# Fitting an antibody to an AlpA family regulator

How can one binder satisfy positive charges, exposed backbone and hydrophobic side chains at once? This site on an AlpA family transcriptional regulator from Gammaproteobacteria presents all three, across helices, strands and loops.

Target: MQLIKLPEVLKMVPVGKTTWYGLINSKQAPAPIQLGARSVAWDKADIEAWILKRKAANDSDLEASKN

Starting antibody Fv: VH: QVQLPESGPRLVKPSETLSLTCSVSGESITSMLNFWTWIRQHPGKGLEWIGNINKLGTANYSPSLKTRLTISIDTSKNQFYLRLNSATAADTAVYYCARFRPTDDVDPDDDDEPVVWGQGTTVTVSS VL: DIVMTQSPLSLPVTPGEPASISCRSSQSLVDSDGDNYLDWYLQKPGQSPQLLIYLASERDSGVPDRFSGSGSGTYFTLKISRVEAEDVGVYYCMQSYSPTATFGQGTKVEIK

Folding the sequences together gives this model.
């Protein structure tokens, strides 16, 4: 398991910090893991899986439109 | 600006539950992954960290208080709460709420405050 | 729980002179990025505590540059280069490395 902090998450998912926290609020992005009383991180695999889910949804929409 | 007024009964009888509310104004409790924190200070003594909670409901408690302590959050009311069961005279203190910004969210070029404290409220546990 | 030990617990000072407060933790406070999760707070008489230093050495906005923090791992120092009358109060270190933070006992700084 590899934990990554917010700067690396936003490098992998190039959105603004406010947008990212909004996605977490609406349960559309992975919740963080608390490391300390002032620090959080994410499981990198959860971020990768989330990216793949969004890609799969886009590919599915493209296949439907070909029909 | 962000303000964190504490409210609740100032006198609590022994064995009853100590209940406090922190009302957050000037910032949405859900805008970031802040640590919404309770801290107390006994008469003439130092600061004691009690616990925190985030907007997702994840809470952490001081081991010395954990068995009697509940911290909860209501994001729709922009409030978080302290509940300490089975109060004794040893729980007499000034209670502070505080907001702790995650270190990755602190930007030295912003006006953002890394920590904001409430004014504190005195709770006396007495017959 | 990470135990935070401050020294001295009482520090009488003469205005214009330097002051130094140390804080020792029972465990290292440095993470894999090299950040030290150590804050310094001042509680002036009759007031809520106020942040002075975070991440061991970063001054909060509006804190005079006569305050400086240093240290890493398990030993940290707050220095006041020239003490002023307004600097009296109780100084606390706090670790936030653990999910359960802890304060030092406090150092009372007063004019002698």

HC and LC denote the antibody's heavy and light chains, each numbered sequentially, and CDRs are its binding loops. Each variant is built on the baseline, the best design so far, and compared with it. All structures and outcomes are computed estimates that experiments would have to confirm.

## 1. HC S31T/L33F

Problem: What does HC S31T/L33F do in CDR-H1?

Solution: It outperforms the start in silico and becomes the baseline. HC Phe33 keeps leucine's contacts with target Tyr21 and Pro32 but trades Trp42 for Val40, while HC Thr31 remains peripheral. The ring may suit this hydrophobic patch, though neither edit is tested alone.

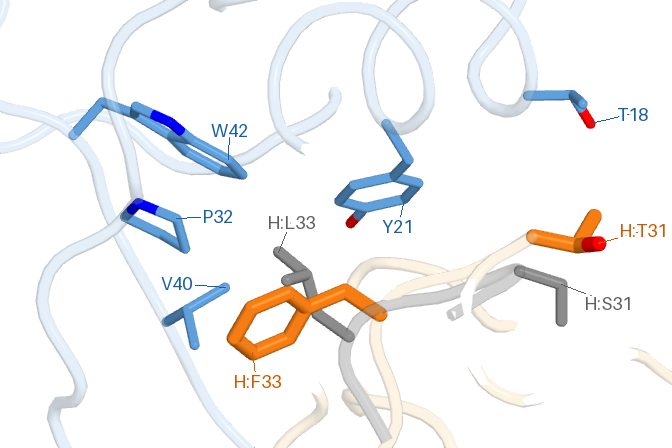
HC S31T/L33F (old side chains gray, new orange) near target Tyr21, Pro32 and Val40 (blue). Throughout, dashed lines are the polar contacts of just the one model drawn; only those that persist from model to model count as bonds in the text.

## 2. HC D105N and LC D31E/Y97D

Problem: How does rearranging acidic groups through HC D105N and LC D31E/Y97D fare?

Solution: The calculation strongly disfavors it. HC Asn105 retains hydrogen bonds to target Lys17 and Tyr21 but leaves Leu6, and LC Glu31 still pairs with target Lys5. Hydrogen bonds to target Asn25 disappear elsewhere, but no single edit can be blamed.

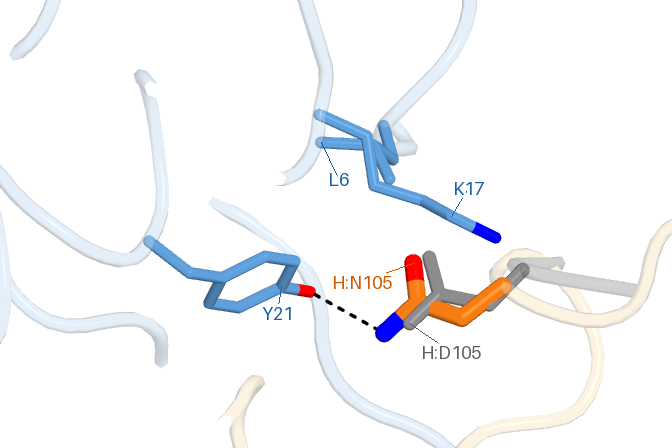
HC D105N beside target Leu6, Lys17 and Tyr21.

## 3. HC F35Y and LC P99A

Problem: What follows from HC F35Y in CDR-H1 with LC P99A in CDR-L3?

Solution: The variant is far inferior by the score and yields no reliable model of the complex. HC Phe35 lies against target Gln34 and Ala37 through Val40, where an added hydroxyl may not fit. Losing the rigid LC proline could also matter.

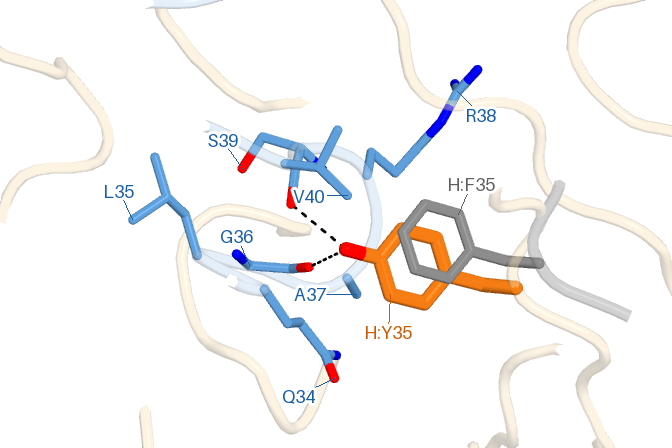
HC F35Y with target Gln34 through Val40.

## 4. LC S96A

Problem: Does removing a CDR-L3 hydroxyl with LC S96A matter?

Solution: The result is about level in silico, so the baseline stays. Alanine preserves the backbone hydrogen bond to target Ala37 and the packing against Ala37 and Arg38, suggesting a dispensable hydroxyl.

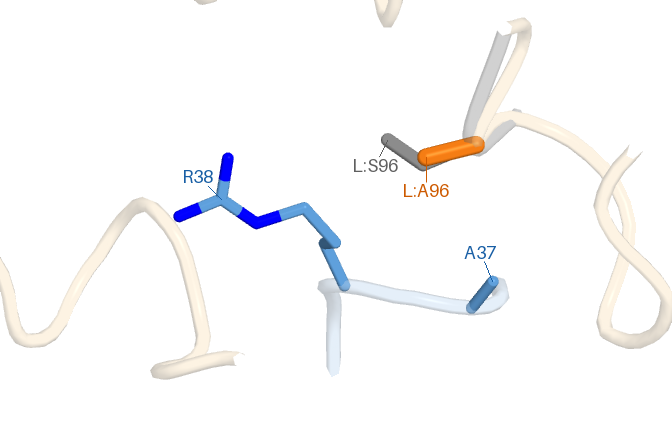
LC S96A beside target Ala37 and Arg38.

## 5. HC P102W

Problem: What happens when HC P102W puts a large ring in CDR-H3?

Solution: It underperforms badly in silico. Proline only grazes target Arg38, whereas tryptophan reaches Leu6, Tyr21, Val40 and Trp42. However, HC Met32 loses target Lys17 and HC Phe33 loses target Val40, so the bulk may disrupt existing packing.

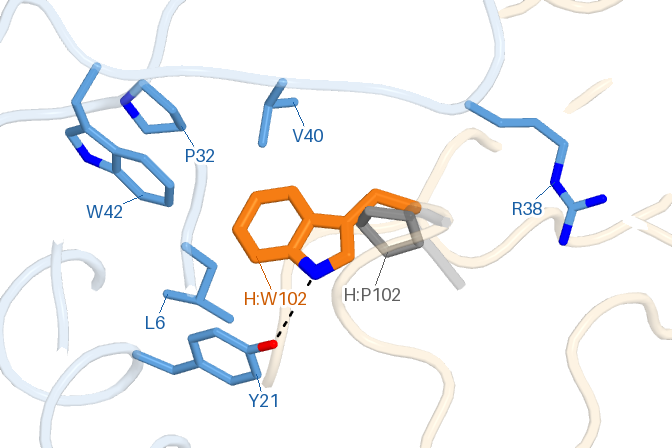
HC P102W among target Leu6, Tyr21, Val40 and Trp42.

## 6. HC D104S

Problem: What comes of removing a CDR-H3 charge with HC D104S?

Solution: The calculation favors it, and it is carried forward. Like aspartate, serine rests against target Lys5. Elsewhere, HC Pro102 meets target Val40, HC Asp112 forms a salt bridge with target Lys17, and the HC Pro114 backbone bonds to target Arg38. The small neutral residue may let the loop settle differently.

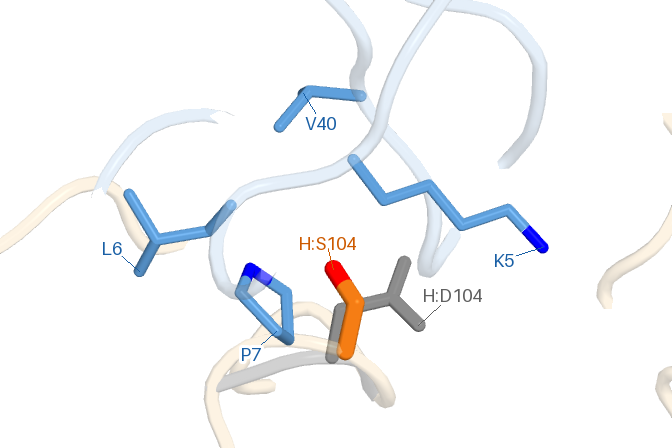
HC D104S near target Lys5, Leu6 and Pro7.

## 7. HC M32R/L56E

Problem: How does HC M32R/L56E, adding charges to CDR-H1 and CDR-H2, compare?

Solution: By the score, it is far inferior. HC Arg32 brings positive charge close to target Lys17, which loses its salt bridge with HC Asp112. Repulsion is a plausible cause, although the peripheral HC Glu56 may contribute.

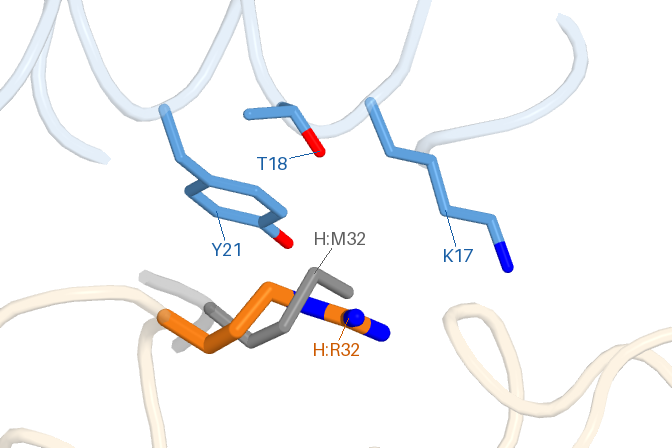
HC M32R beside target Lys17, Thr18 and Tyr21.

## 8. HC M32L/R101A and LC S96A

Problem: What results from combining HC M32L/R101A with LC S96A?

Solution: This variant is superior by the score, and all three edits enter the baseline. HC Leu32 still covers target Lys17 and Tyr21, and both alanines preserve backbone hydrogen bonds. Removing HC Arg101 may ease repulsion near target Arg38, but the contacts show no clear gain.

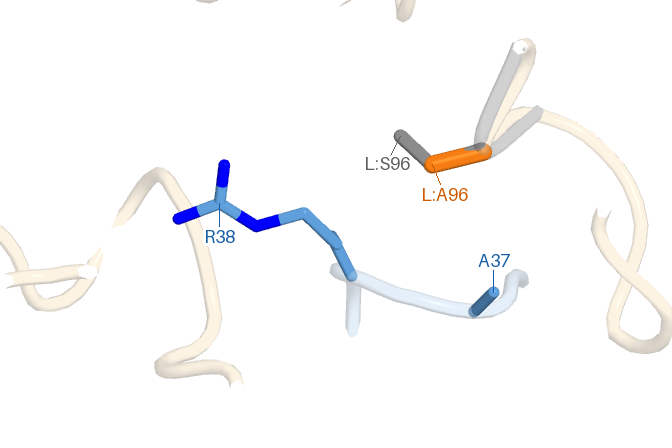
LC S96A with target Ala37 and Arg38.

## 9. HC P102I

Problem: How does the branched side chain of HC P102I fare?

Solution: It underperforms in silico. Isoleucine touches target Val40 as proline does, but hydrogen bonds to target Asn25 vanish and HC Leu32 leaves target Tyr21. As with tryptophan, the cost may come from added bulk or from losing proline's backbone constraint.

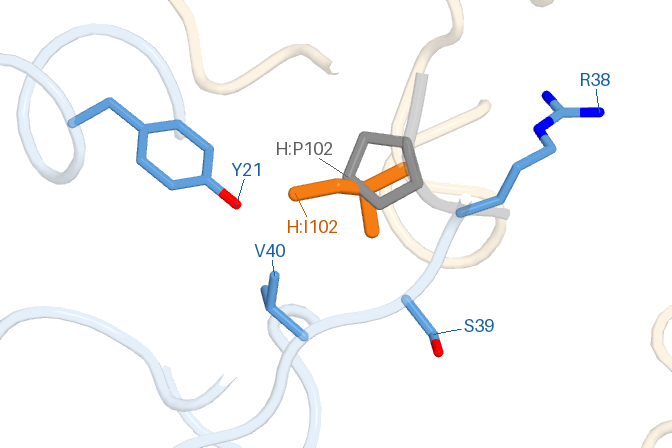
HC P102I near target Tyr21, Arg38 and Val40.

## 10. HC F33L/S104L

Problem: What do the two leucines of HC F33L/S104L bring?

Solution: The pair is heavily disfavored by the calculation. Both positions keep their partners, yet HC Thr30 and Lys55 lose their hydrogen bonds to target Asn25. Altered side-chain shapes may shift how the antibody sits.

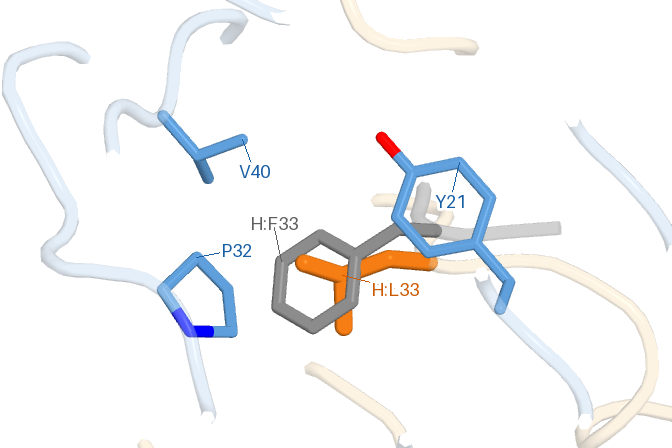
HC F33L against target Tyr21, Pro32 and Val40.

## 11. LC Y54G

Problem: What if LC Y54G removes a framework ring?

Solution: The calculation finds little difference, and the edit is not kept. Tyrosine only brushes target Arg38 and glycine makes no lasting contact, so little appears to be at stake.

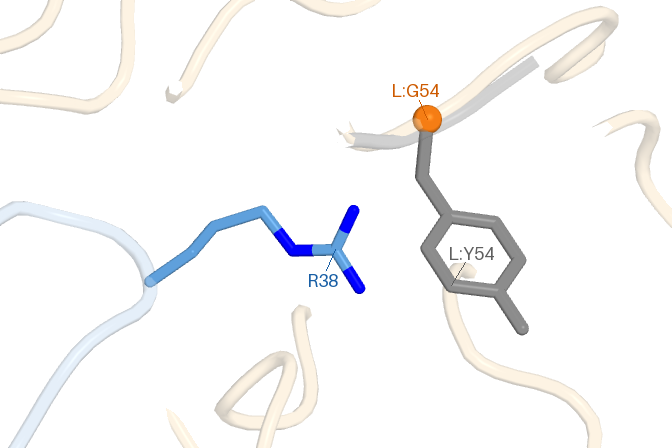
LC Y54G near target Arg38.

## 12. HC F35L/T103Y

Problem: How does HC F35L/T103Y, removing one ring and adding another, perform?

Solution: It is inferior by the score. HC Tyr103 preserves threonine's backbone bond and packing with target Arg38. HC Leu35 hardly reaches the target, giving up phenylalanine's packing from target Gln34 to Val40, which seems the likelier cause.

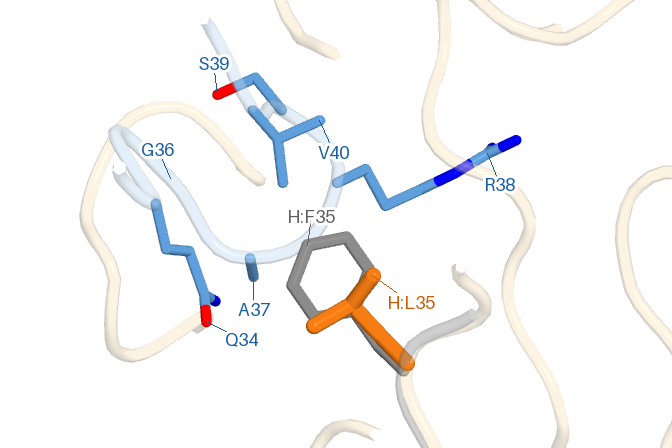
HC F35L facing target Gln34, Ala37, Arg38 and Val40.

## 13. HC N52Y/S104T and LC S98Y

Problem: What is the effect of HC N52Y/S104T with LC S98Y?

Solution: In silico, it underperforms by a wide margin. HC Tyr52 in CDR-H2 gains a hydrogen bond to target Gln34, but HC Asn60 loses its own, and HC Lys55 releases the target Tyr21 backbone. The other edited positions keep their contacts, leaving the cause uncertain.

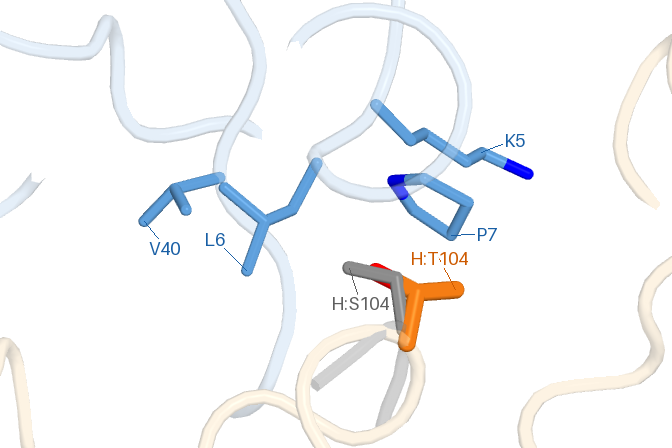
HC S104T near target Lys5, Leu6 and Pro7.

## 14. HC L56S/A101G/T103D

Problem: Where does HC L56S/A101G/T103D, spanning CDR-H2 and CDR-H3, lead?

Solution: The calculation strongly disfavors it. HC Asp103 gains a salt bridge to target Arg38 but forfeits threonine's backbone bond and packing, while HC Ser56 loses target Ile24. Glycine may also loosen the loop, and the new charge pair apparently cannot compensate.

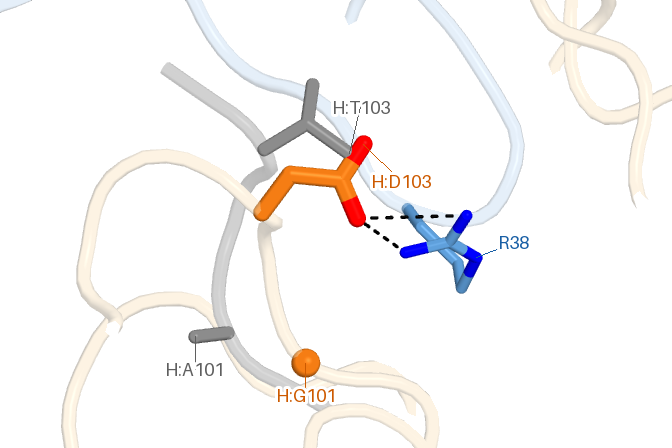
HC A101G/T103D beside target Arg38.

## 15. HC F35N/P102Y

Problem: How does the interface respond to HC F35N/P102Y?

Solution: The variant is far inferior by the score, with no dependable bound arrangement. It replaces both the ring beside target Ala37 and Arg38 and the proline against target Val40. Either loss could be responsible.

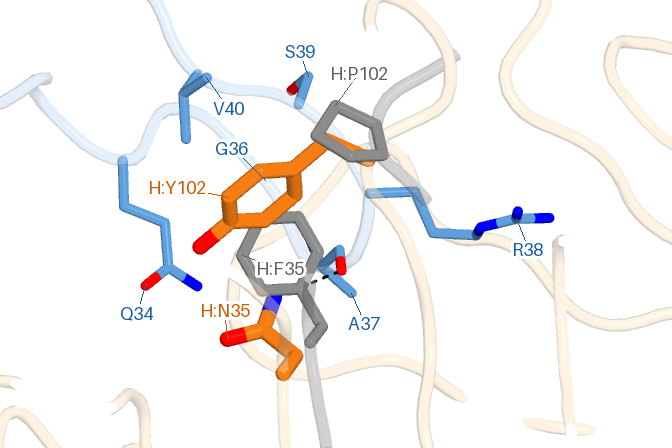
HC F35N/P102Y with target Gln34, Ala37, Arg38 and Val40.

## 16. LC S98I

Problem: What does the hydrophobic edit LC S98I do in CDR-L3?

Solution: It roughly ties in silico and is not adopted. The hydrogen bond to target Ala37 runs between backbones, which probably explains why it survives with serine, tyrosine or isoleucine.

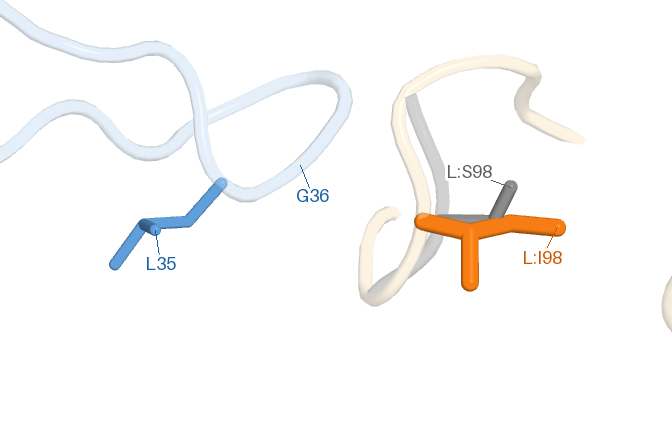
LC S98I near target Leu35 and Gly36.

## 17. HC F100W

Problem: What changes when HC F100W enlarges a CDR-H3 ring?

Solution: The two designs are comparable by the score, so the baseline stands. Either ring lies against target Arg38, consistent with arginine's general preference for aromatic faces.

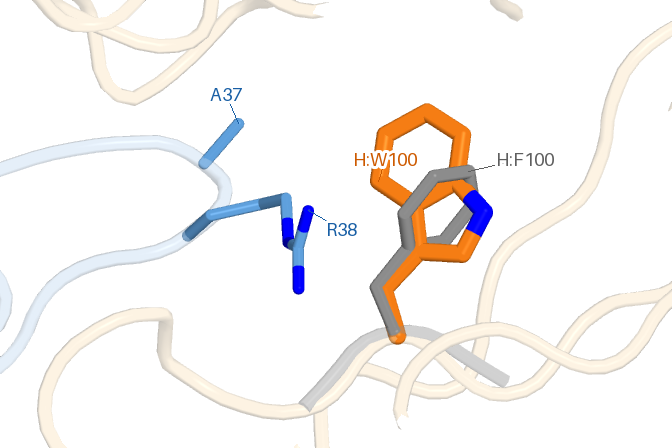
HC F100W beside target Ala37 and Arg38.

## What the target wants

The best design is variant 8, carrying HC S31T/M32L/L33F/R101A/D104S and LC S96A. It far outperforms the start in silico, and its interface is confidently predicted.

Final sequence: VH: QVQLPESGPRLVKPSETLSLTCSVSGESITTLFNFWTWIRQHPGKGLEWIGNINKLGTANYSPSLKTRLTISIDTSKNQFYLRLNSATAADTAVYYCARFAPTSDVDPDDDDEPVVWGQGTTVTVSS VL: DIVMTQSPLSLPVTPGEPASISCRSSQSLVDSDGDNYLDWYLQKPGQSPQLLIYLASERDSGVPDRFSGSGSGTYFTLKISRVEAEDVGVYYCMQAYSPTATFGQGTKVEIK

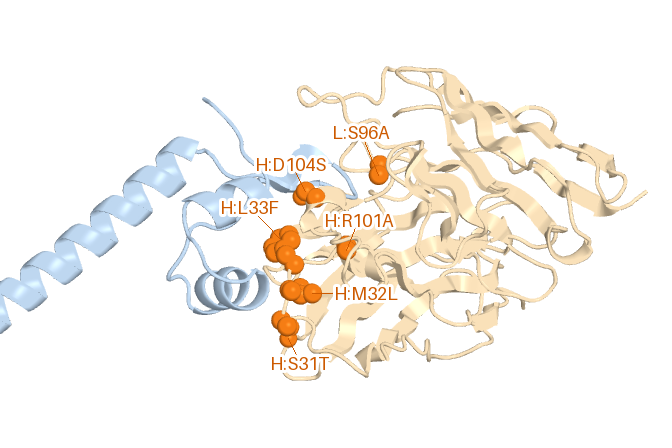
The final complex, with the target pale blue, the binder pale orange and changed side chains as orange spheres.

The predictions favor a hydrophobic CDR-H1, with HC Leu32 and Phe33 around target Tyr21 and HC Phe35 against target Gln34, Ala37, Arg38 and Val40. In CDR-H3 they favor an aromatic residue at 100, proline at 102 and a small neutral serine at 104.

Around this core, the favored model pairs acids with bases: LC Asp31, Asp33 and Asp35 with target Lys5, LC Asp39 with target Arg38, and HC Asp112 with target Lys17. Backbone hydrogen bonds join HC Ala101 and Thr103 to target Arg38, and the tolerant LC positions 96 and 98 to target Ala37.

The calculations argue against replacing HC Pro102 with bulkier residues. Less directly, because the evidence comes from combined edits, they discourage changing HC Phe35 or placing positive charge beside target Lys17. Several disfavored variants also lose hydrogen bonds to target Asn25, so each new contact is best weighed against what disappears elsewhere.